# Designing an antibody against the plasmid stabilization system protein of Actinomycetes

This site asks a binder to solve two problems at once. Acidic side chains sit beside a shallow, greasy groove between helices, and basic residues border both. A binder therefore has to fill the groove while keeping its charges matched to a surface that changes sign over short distances. The target is a plasmid stabilization system protein from Actinomycetes, and the binder is an antibody Fv with a heavy and a light chain. Everything below, structures and outcomes alike, was computed; nothing was measured in an assay.

Target sequence: MSWTVWTEEIPAQTVLDMPVDLRRKTANFLRALAIEAGGAINLGRKPPGDAMDDFEVRYSLEVPGEPVIIEYMIMREAKEIRVSVLVWFH

Starting design: VH: EVQLVESGGGLIQPGGSLRLSCSASEFNISYSALTWVRQAPGKGLEWVSIIRARGSTYYADSVKGRFSISRDDSRNTLYLQMNSLRAEDTAVYYCARSMFRISFDNIPAALSIWGQGTMVTVSS VL: QSALTQPPSASGSPGQSVTISCTGTRSDVDLVNYLSWYQQHPGKAPKLIISEVSNRLSGVPARFSGSKSGNRASLTVSGLQTEDEADYYCSSGNLGENRQVFGTGTKVTVL

Here is the predicted structure of the unmutated complex.
Amino acid sequence: MSWTVWTEEIPAQTVLDMPVDLRRKTANFLRALAIEAGGAINLGRKPPGDAMDDFEVRYSLEVPGEPVIIEYMIMREAKEIRVSVLVWFH
Amino acid sequence: EVQLVESGGGLIQPGGSLRLSCSASEFNISYSALTWVRQAPGKGLEWVSIIRARGSTYYADSVKGRFSISRDDSRNTLYLQMNSLRAEDTAVYYCARSMFRISFDNIPAALSIWGQGTMVTVSS
Amino acid sequence: QSALTQPPSASGSPGQSVTISCTGTRSDVDLVNYLSWYQQHPGKAPKLIISEVSNRLSGVPARFSGSKSGNRASLTVSGLQTEDEADYYCSSGNLGENRQVFGTGTKVTVL
């Protein structure tokens, strides 16, 4: 089963406030991120981004070419990522 | 594991007050939209109240003016203050966390994590 | 005001299919677009099983599927098993709404 993405409220509101093109790019990026993170976990490889703790469950990365930074958590049992922080610099 | 645990239920007379607590573990409630849902014995689910991450609160008409939702971020705990209780407030009370899906045209919400519930009985 | 109506009960024998409808009023058409399904066994809290009409959560058996047409959503349980005996609720909400709207609930009995 492919991995999916859930977000907390504030990241979701930030995405909703974006211009349509950036919202679309960010939504597509998050969907792809969940698949890539799931693939990495299944292969015993590092998920995308920079680990934010020694437990290797929280990661941070920038949406390529966009002023958006994302922090997400790996939820192995649920086969999903959860976005806890999303910052849009504008 | 991510959990929500309710407490504070019990037997109370009409007109009385109770405060329910919902303790969260392994996530920070300050980023979350948190909801109370109740279920009278043998009945369906009824939305009661929500506190949004930025602090806005909303209530079902049936409890507006009598119930107050709040949270203490330092204790990672959600509260429901229930005043002027009536027999029809008898129910199991659940706390739940909203999670969101991001799509092109909308941001659907679902209650992804639920507590086990705490029973409130309002009876003479 | 807003409401999602479900049949009060549905039943089937093991291996059969059961379909539960969830119907909005005309004012609830958009609510059906954001619909989720919850399963509740007796004495237990509800459990989210389907989000966004048809997206099955991890760990939910493939025999559960969701769909919609117009102002009606459906949960289908194909290959019904005894552990599927439970109450089922549809529900709808989105970020712009401050409340979850719950369906009236359906008790599924396995004969």

Residues are numbered sequentially along each chain shown. On the target, Glu8 and Glu9 form the acidic patch, Ala12, Val15, Leu16, Ala27 and Leu30 line the groove, and Trp6 lies on a neighboring strand. Arg24, Arg31, Lys79 and Arg82 supply the positive charge. In the starting model the heavy chain's CDR-H3 loop did most of the work: Phe100 and Ile102 packed against the helices, while Arg101 reached the strand at Thr4 and Val5. CDR-H1 and CDR-H2 faced the two glutamates, and light-chain Leu95 covered Ala12, Gln13 and Leu16.

## Heavy-chain Phe100 to Trp

With Phe100 to Trp, the binder was predicted to bind the target less tightly, so the parent stayed as it was. Phe100, in CDR-H3, packed on target Glu8, Glu9 and Ala12 and paired backbone to backbone with Thr7. Trp100 kept all of this and also packed on Thr7. Around it, however, heavy-chain Met99 lost its packing on Thr7, and Arg101 exchanged a hydrogen bond to Thr4 for simple packing. The larger ring may have crowded its neighbors.

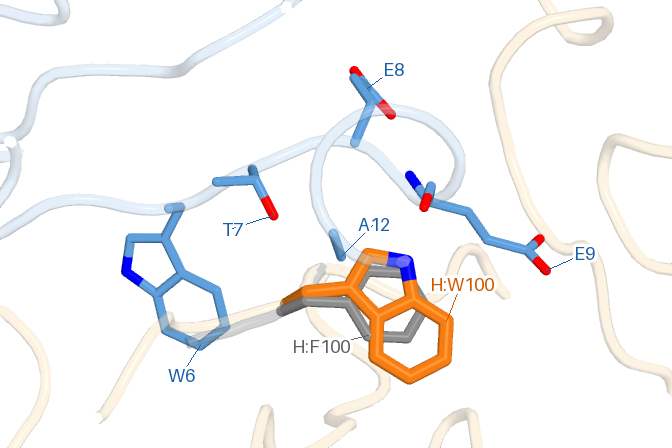
Heavy-chain Phe100 to Trp, with the old side chain in gray, the new one in orange and target residues Trp6, Thr7, Glu8, Glu9 and Ala12 in blue. These views use one predicted model apiece and draw its polar contacts as dashes; the text counts only contacts that most of the models share.

## Heavy-chain Phe100 to His and Arg101 to Asn, light-chain Leu95 to Phe

For this triple variant, predicted affinity relative to the parent fell sharply, and the parent was kept. Phe100 had its contacts with the glutamates and Ala12, Arg101 bonded to Thr4 and the backbone of Val5 while packing on Trp6, and light-chain Leu95 covered Ala12, Gln13 and Leu16. The model found no reliable placement for the variant. Asn is shorter than Arg and may not have reached the strand, but the three mutations cannot be separated.

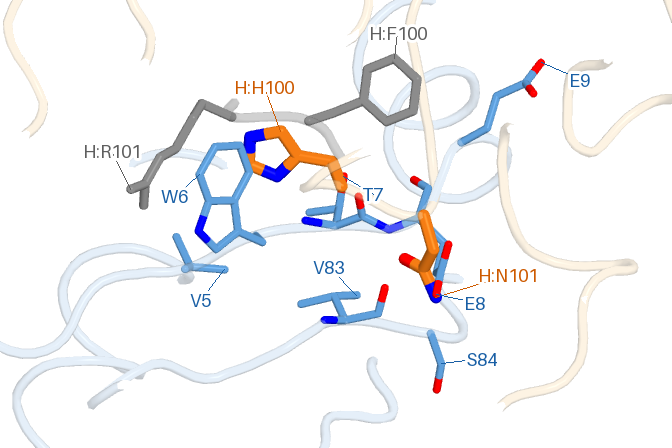
Heavy-chain Phe100 to His and Arg101 to Asn, with the variant laid onto the parent's pose, near target Val5, Trp6, Thr7, Glu8 and Glu9.

## Heavy-chain Ala33 to Gly, Phe100 to Tyr and Ile102 to Val

Together these changes seemed to help in the prediction, and the variant became the new parent. Tyr100 kept the contacts of Phe100 and added a hydrogen bond to target Glu9. Gly33, in CDR-H1, replaced Ala33's packing on Glu9 with a hydrogen bond from its backbone. Val102 still packed on Thr7, Val15 and Ala27, and now also touched Ala12 and Leu30. Elsewhere, heavy-chain Arg54 gained a salt bridge with Asp17, while Ser32 lost its hydrogen bond to Glu8. Tyr's hydroxyl probably suits the acidic patch, though no single mutation can claim the gain.

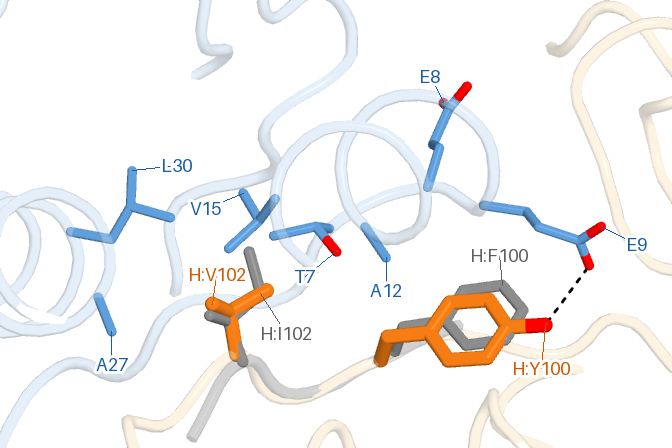
Heavy-chain Phe100 to Tyr and Ile102 to Val, near target Thr7, Glu8, Glu9, Ala12, Val15, Ala27 and Leu30.

## Heavy-chain Gly33 to Asn, light-chain Leu57 to Asp and Ser58 to Arg

Predicted affinity for this variant went down by a large margin, and the parent was unchanged. Gly33 had been bonding to Glu9 through its backbone. In the light chain's CDR-L2, Leu57 made only slight contact with target Trp6, while Ser58 bonded to the backbone of Glu77 and packed on Ala78. None of the new residues could be placed with confidence. Arg58 may have brought positive charge too near the target's Lys79, but the mutations were made together.

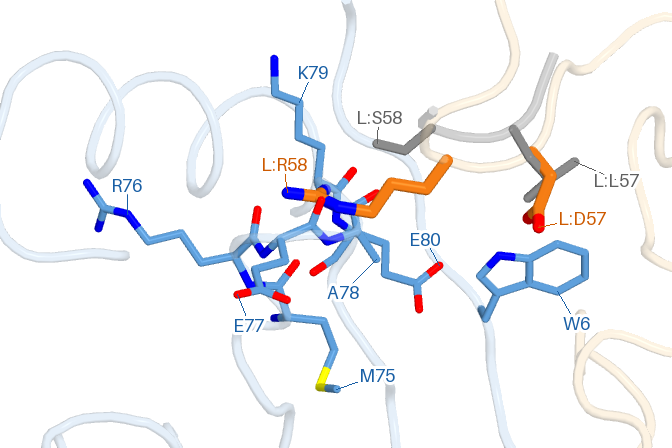
Light-chain Ser58 to Arg and Leu57 to Asp, with the variant laid onto the parent's pose, near target Trp6, Glu77, Ala78 and Lys79.

## Heavy-chain Tyr31 to Lys and Val102 to Trp, light-chain Leu95 to Asn

With these three mutations, the binder was predicted to bind the target far less tightly, and the parent stood. Tyr31, in CDR-H1, had packed on Ile10, Val102 had filled the groove from Thr7 to Leu30, and light-chain Leu95 had rested on Ala12, Gln13 and Leu16. The prediction settled on no dependable arrangement. Trp is much larger than Val and was probably too big for the groove, although the other two mutations may have contributed.

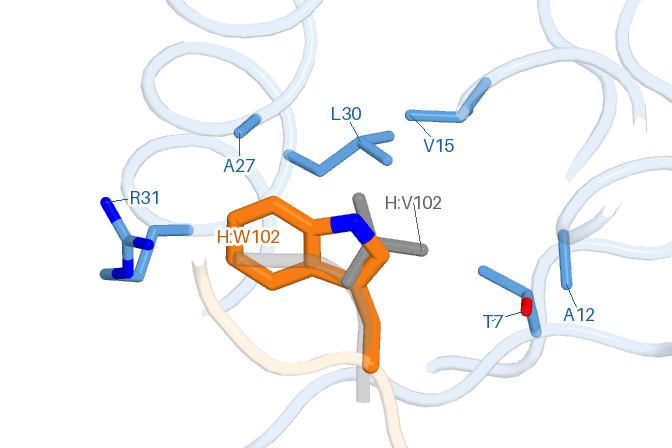
Heavy-chain Val102 to Trp, near target Thr7, Ala12, Val15, Ala27, Leu30 and Arg31.

## Heavy-chain Ser32 to Phe

For the Ser32 to Phe variant, predicted affinity fell far below the parent's, so it was set aside. Ser32, in CDR-H1, only grazed target Glu9 and had little contact to lose. With Phe32 the binding pose itself became uncertain. A bulky ring beside Tyr31 may have disturbed the loop, but the contacts do not show this directly.

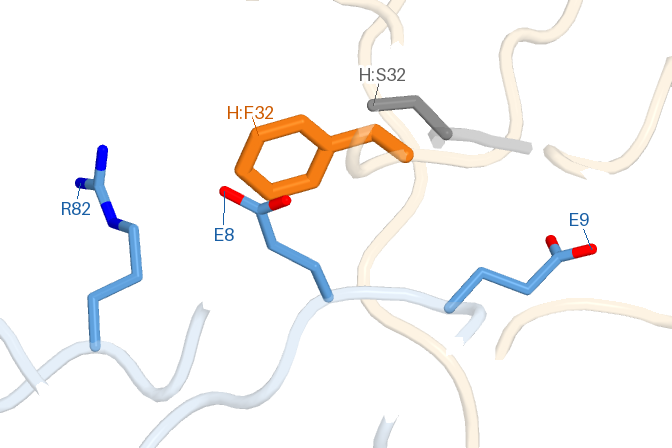
Heavy-chain Ser32 to Phe, with the variant laid onto the parent's pose, near target Glu8, Glu9 and Arg82.

## Heavy-chain Gly33 to Asp and Arg54 to Tyr, light-chain Leu57 to Met

This combination seemed to hurt badly in the prediction, and the parent was retained. Gly33 gave a backbone hydrogen bond to Glu9, and Arg54, in CDR-H2, packed on Gln13 and formed a salt bridge with Asp17. Leu57 met Trp6 only lightly. No trustworthy pose emerged for the variant. Asp33 would place a negative charge near Glu9, and Tyr54 cannot replace Arg's salt bridge; either could matter, and the trial does not say which.

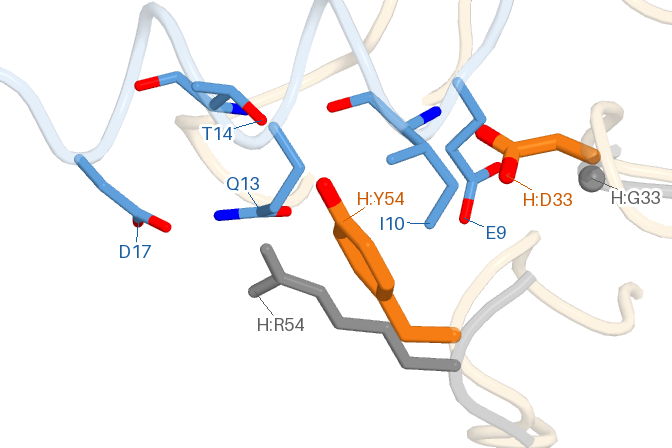
Heavy-chain Arg54 to Tyr and Gly33 to Asp, with the variant laid onto the parent's pose, near target Glu9, Ile10, Gln13 and Asp17.

## Heavy-chain Tyr31 to Gly, Ala53 to Thr and Tyr100 to Arg

Predicted affinity for this variant went down steeply, leaving the parent in place. Tyr31 had packed on Ile10. Ala53, in CDR-H2, bonded through its backbone to Glu9 and packed on Glu9 and Ile10, while Tyr100 held Thr7, Glu8, Glu9 and Ala12. All three contact sets were lost to an uncertain pose. Arg's charge should have suited the two glutamates, so charge does not explain the result; losing two aromatic rings may have.

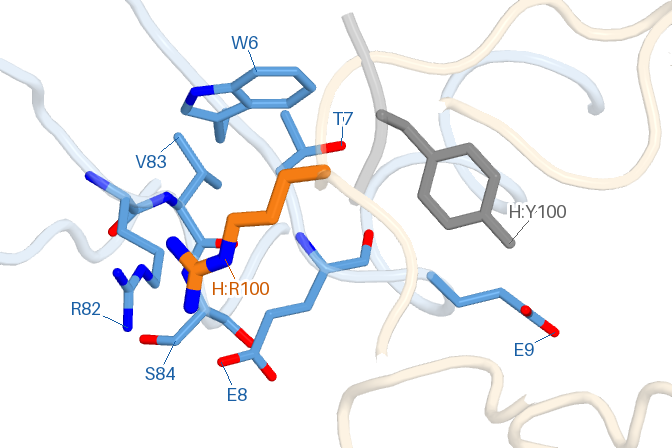
Heavy-chain Tyr100 to Arg, with the variant laid onto the parent's pose, near target Trp6, Thr7, Glu8, Glu9 and Arg82.

## Heavy-chain Tyr31 to Arg

With Tyr31 to Arg, the binder was predicted to bind the target more tightly, and Arg31 was carried forward. Tyr31's packing on Ile10 gave way to a hydrogen bond from the Arg side chain to the backbone of target Ser84. Heavy-chain Arg101 lost its hydrogen bond to Thr4 along the way. Arg's long, polar side chain probably suits this exposed edge better than Tyr's ring.

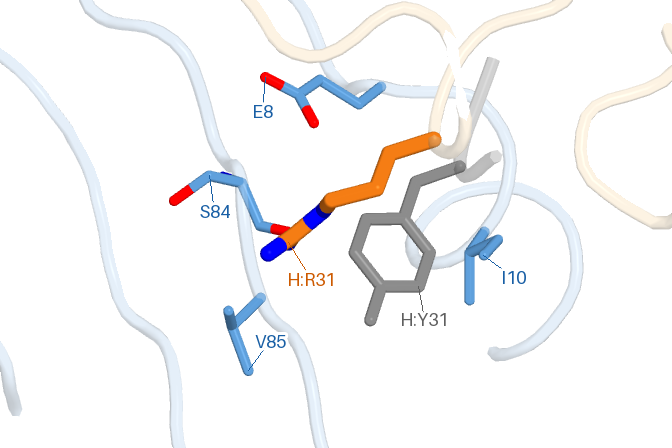
Heavy-chain Tyr31 to Arg, near target Glu8, Ile10, Ser84 and Val85.

## Light-chain Leu95 to Asp

For the Leu95 to Asp variant, predicted affinity fell a long way relative to the parent, which was kept. Leu95, in CDR-L3, packed on target Glu9, Ala12, Gln13 and Leu16. Asp95 held no lasting contact with the target, and light-chain Ser51 and Ser58 also lost their packing on Trp6 and Ala78. A charged side chain is a poor match for a greasy surface, and a negative one is worse placed still near Glu9.

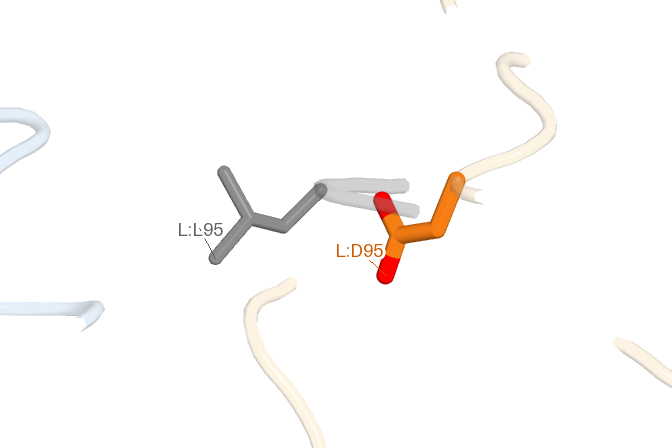
Light-chain Leu95 to Asp, with the old binder laid onto the new pose and no target residue close enough to be drawn.

## Heavy-chain Phe104 to Ile

The Phe104 to Ile change seemed to do nothing to predicted affinity, and the parent kept Phe104. This CDR-H3 residue packed on target Arg24. Ile104 did the same and added Asn28. One nonpolar side chain replaced another, which may be why so little changed.

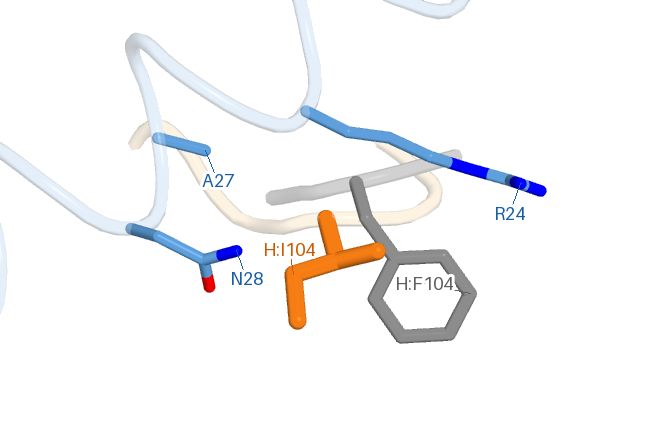
Heavy-chain Phe104 to Ile, near target Arg24, Ala27 and Asn28.

## Heavy-chain Gly33 to Glu and Arg54 to His, light-chain Arg56 to Tyr

Predicted affinity for this variant dropped heavily, and the parent was left alone. Gly33 still bonded to Glu9 through its backbone, Arg54 now bonded to and packed on Gln13, and light-chain Arg56 came only just within reach of Met1. The model could not position the variant reliably. Glu33 would set like charges against each other at Glu9, a plausible cost, though not one this trial isolates.

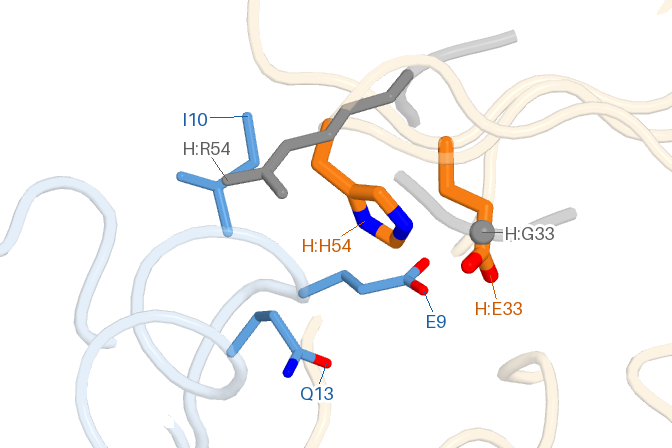
Heavy-chain Arg54 to His and Gly33 to Glu, near target Glu9, Ile10 and Gln13.

## Heavy-chain Glu26 to Asp

With Glu26 to Asp, the binder was predicted to bind the target just as tightly, and the parent did not change. Neither residue, at the start of CDR-H1, made a lasting contact with the target. The charge was also preserved, so there was little reason to expect a difference.

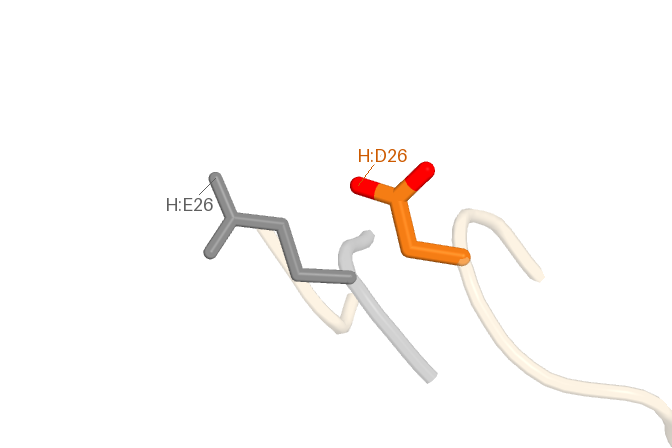
Heavy-chain Glu26 to Asp, with no target residue close enough to be drawn.

## Heavy-chain Tyr100 to Ser

For the Tyr100 to Ser variant, predicted affinity collapsed relative to the parent, which was retained. Tyr100 packed on Glu8, Glu9 and Ala12, bonded to Glu9, and paired with Thr7 through its backbone. With Ser100 no confident binding arrangement remained. Ser keeps a hydroxyl but has no ring, which suggests that the aromatic bulk is needed here.

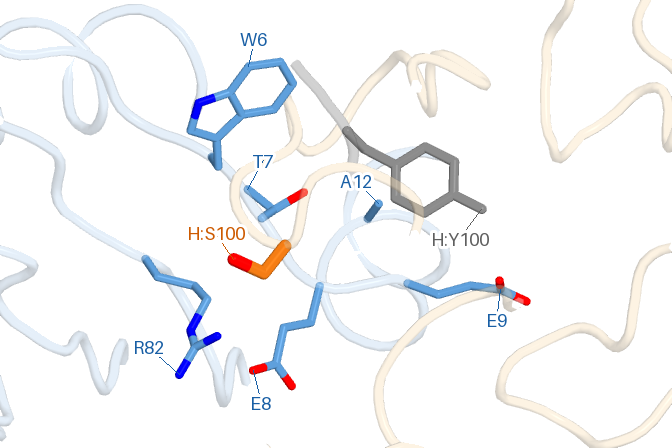
Heavy-chain Tyr100 to Ser, with the variant laid onto the parent's pose, near target Trp6, Thr7, Glu8, Glu9 and Ala12.

## Heavy-chain Ser32 to Phe and Arg101 to His, light-chain Glu52 to Asp

This set of changes seemed to help in the prediction, and all three mutations joined the parent. Phe32, now next to Arg31 rather than Tyr31, packed on target Glu8. His101 kept Arg101's hydrogen bond to the backbone of Val5 and its packing on Trp6, but lost the packing on Thr4. Light-chain Asp52 gave up Glu52's salt bridge with the target's Arg31. Replacing Arg101 probably eased a repulsion with that same target arginine, but the gain belongs to the set.

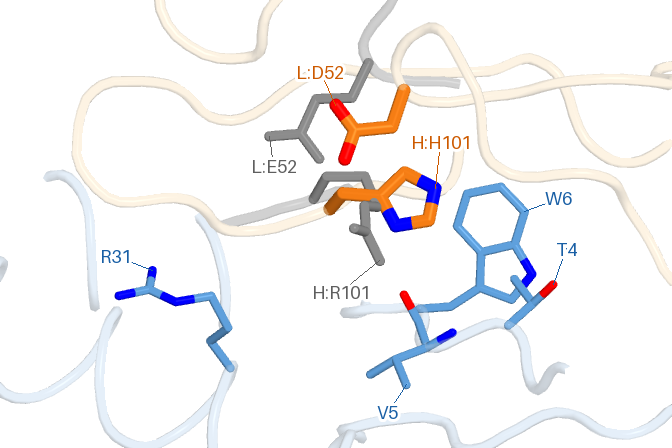
Heavy-chain Arg101 to His and light-chain Glu52 to Asp, near target Thr4, Val5, Trp6 and Arg31.

## Heavy-chain Phe104 to Pro

Predicted affinity for the Phe104 to Pro variant went up, and Pro104 entered the parent. Phe104 had packed on target Arg24 alone; Pro104 packed on Arg24 and Ala27. A compact nonpolar residue may fit well beside Ala27, but the change in contacts is small and does not fully account for the gain.

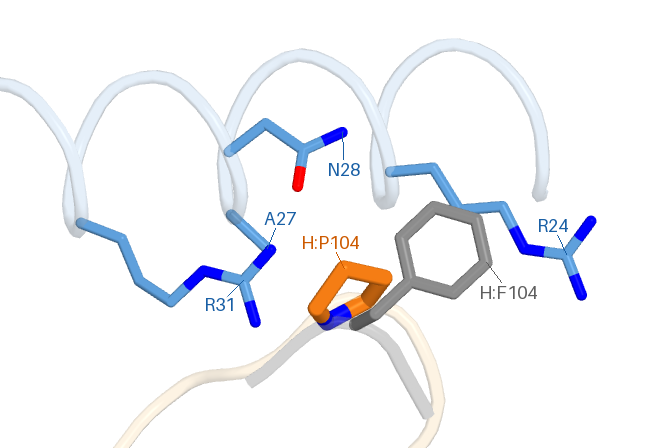
Heavy-chain Phe104 to Pro, near target Arg24, Ala27, Asn28 and Arg31.

## Heavy-chain Ala53 to Glu

With Ala53 to Glu, the binder was predicted to bind the target less tightly, and the parent kept Ala53. Glu53 preserved the backbone hydrogen bond to Glu9 and the packing on Glu9 and Ile10. It also brought a second negative charge close to Glu9, and this repulsion is the likely cost. Heavy-chain Met99 lost its packing on Glu8 as well.

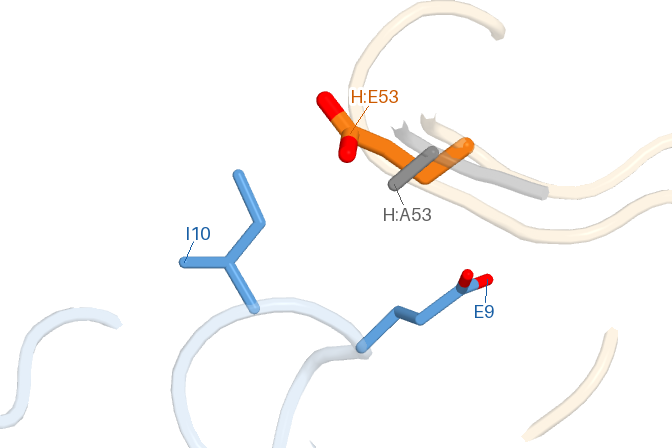
Heavy-chain Ala53 to Glu, near target Glu9 and Ile10.

## The best design

The best design overall was the parent carrying Pro104. It differs from the start by heavy-chain Tyr31 to Arg, Ser32 to Phe, Ala33 to Gly, Phe100 to Tyr, Arg101 to His, Ile102 to Val and Phe104 to Pro, and by light-chain Glu52 to Asp. Its predicted affinity is far better than the starting design's, and its interface is modelled with confidence. In that model, heavy-chain Arg31 forms a salt bridge with target Glu8.

Final design: VH: EVQLVESGGGLIQPGGSLRLSCSASEFNISRFGLTWVRQAPGKGLEWVSIIRARGSTYYADSVKGRFSISRDDSRNTLYLQMNSLRAEDTAVYYCARSMYHVSPDNIPAALSIWGQGTMVTVSS VL: QSALTQPPSASGSPGQSVTISCTGTRSDVDLVNYLSWYQQHPGKAPKLIISDVSNRLSGVPARFSGSKSGNRASLTVSGLQTEDEADYYCSSGNLGENRQVFGTGTKVTVL

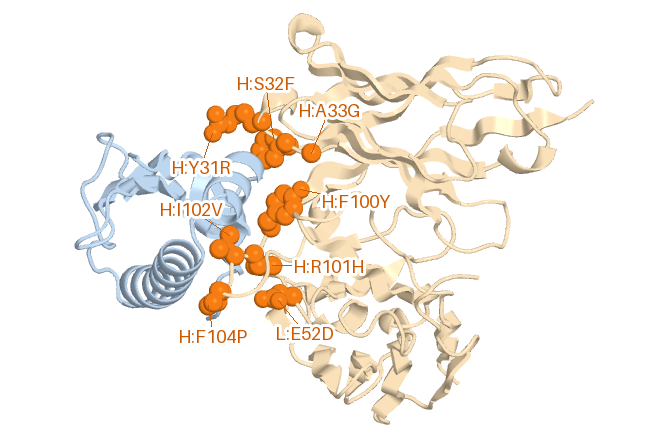
The whole final complex, with the target in pale blue, the binder in pale orange and the side chains that differ from the start as orange spheres.

## What this target wants from a binder

The predictions favor a heavy chain that carries most of the interface through CDR-H3. Position 100 calls for an aromatic ring of moderate size: Trp was worse and Ser far worse, each on its own, while Tyr arrived with other mutations. Position 102 appears to want a small branched side chain such as Val in the groove; Trp there failed, but in company. Position 104 tolerates nonpolar residues, with Pro favored over Phe and Ile.

Facing Glu8 and Glu9, the predictions favor Arg at heavy-chain position 31 and small, uncharged residues at 33 and 53. Glu at 53 was unfavorable by itself. Asn, Asp and Glu at 33 all coincided with large losses, though never alone. Phe at 32 depends on its setting: it was harmful beside Tyr31 but accepted beside Arg31 along with two other mutations. At 101, either Arg or His can hold the backbone of Val5 and pack on Trp6.

On the light chain, Leu95 should stay greasy, since Asp alone cost a great deal. Leu57 and Ser58 are best left as they are, on weaker evidence. Above all, the predictions advise against adding negative charge near Glu9, putting polar groups against the helices, or forcing oversized rings into the groove.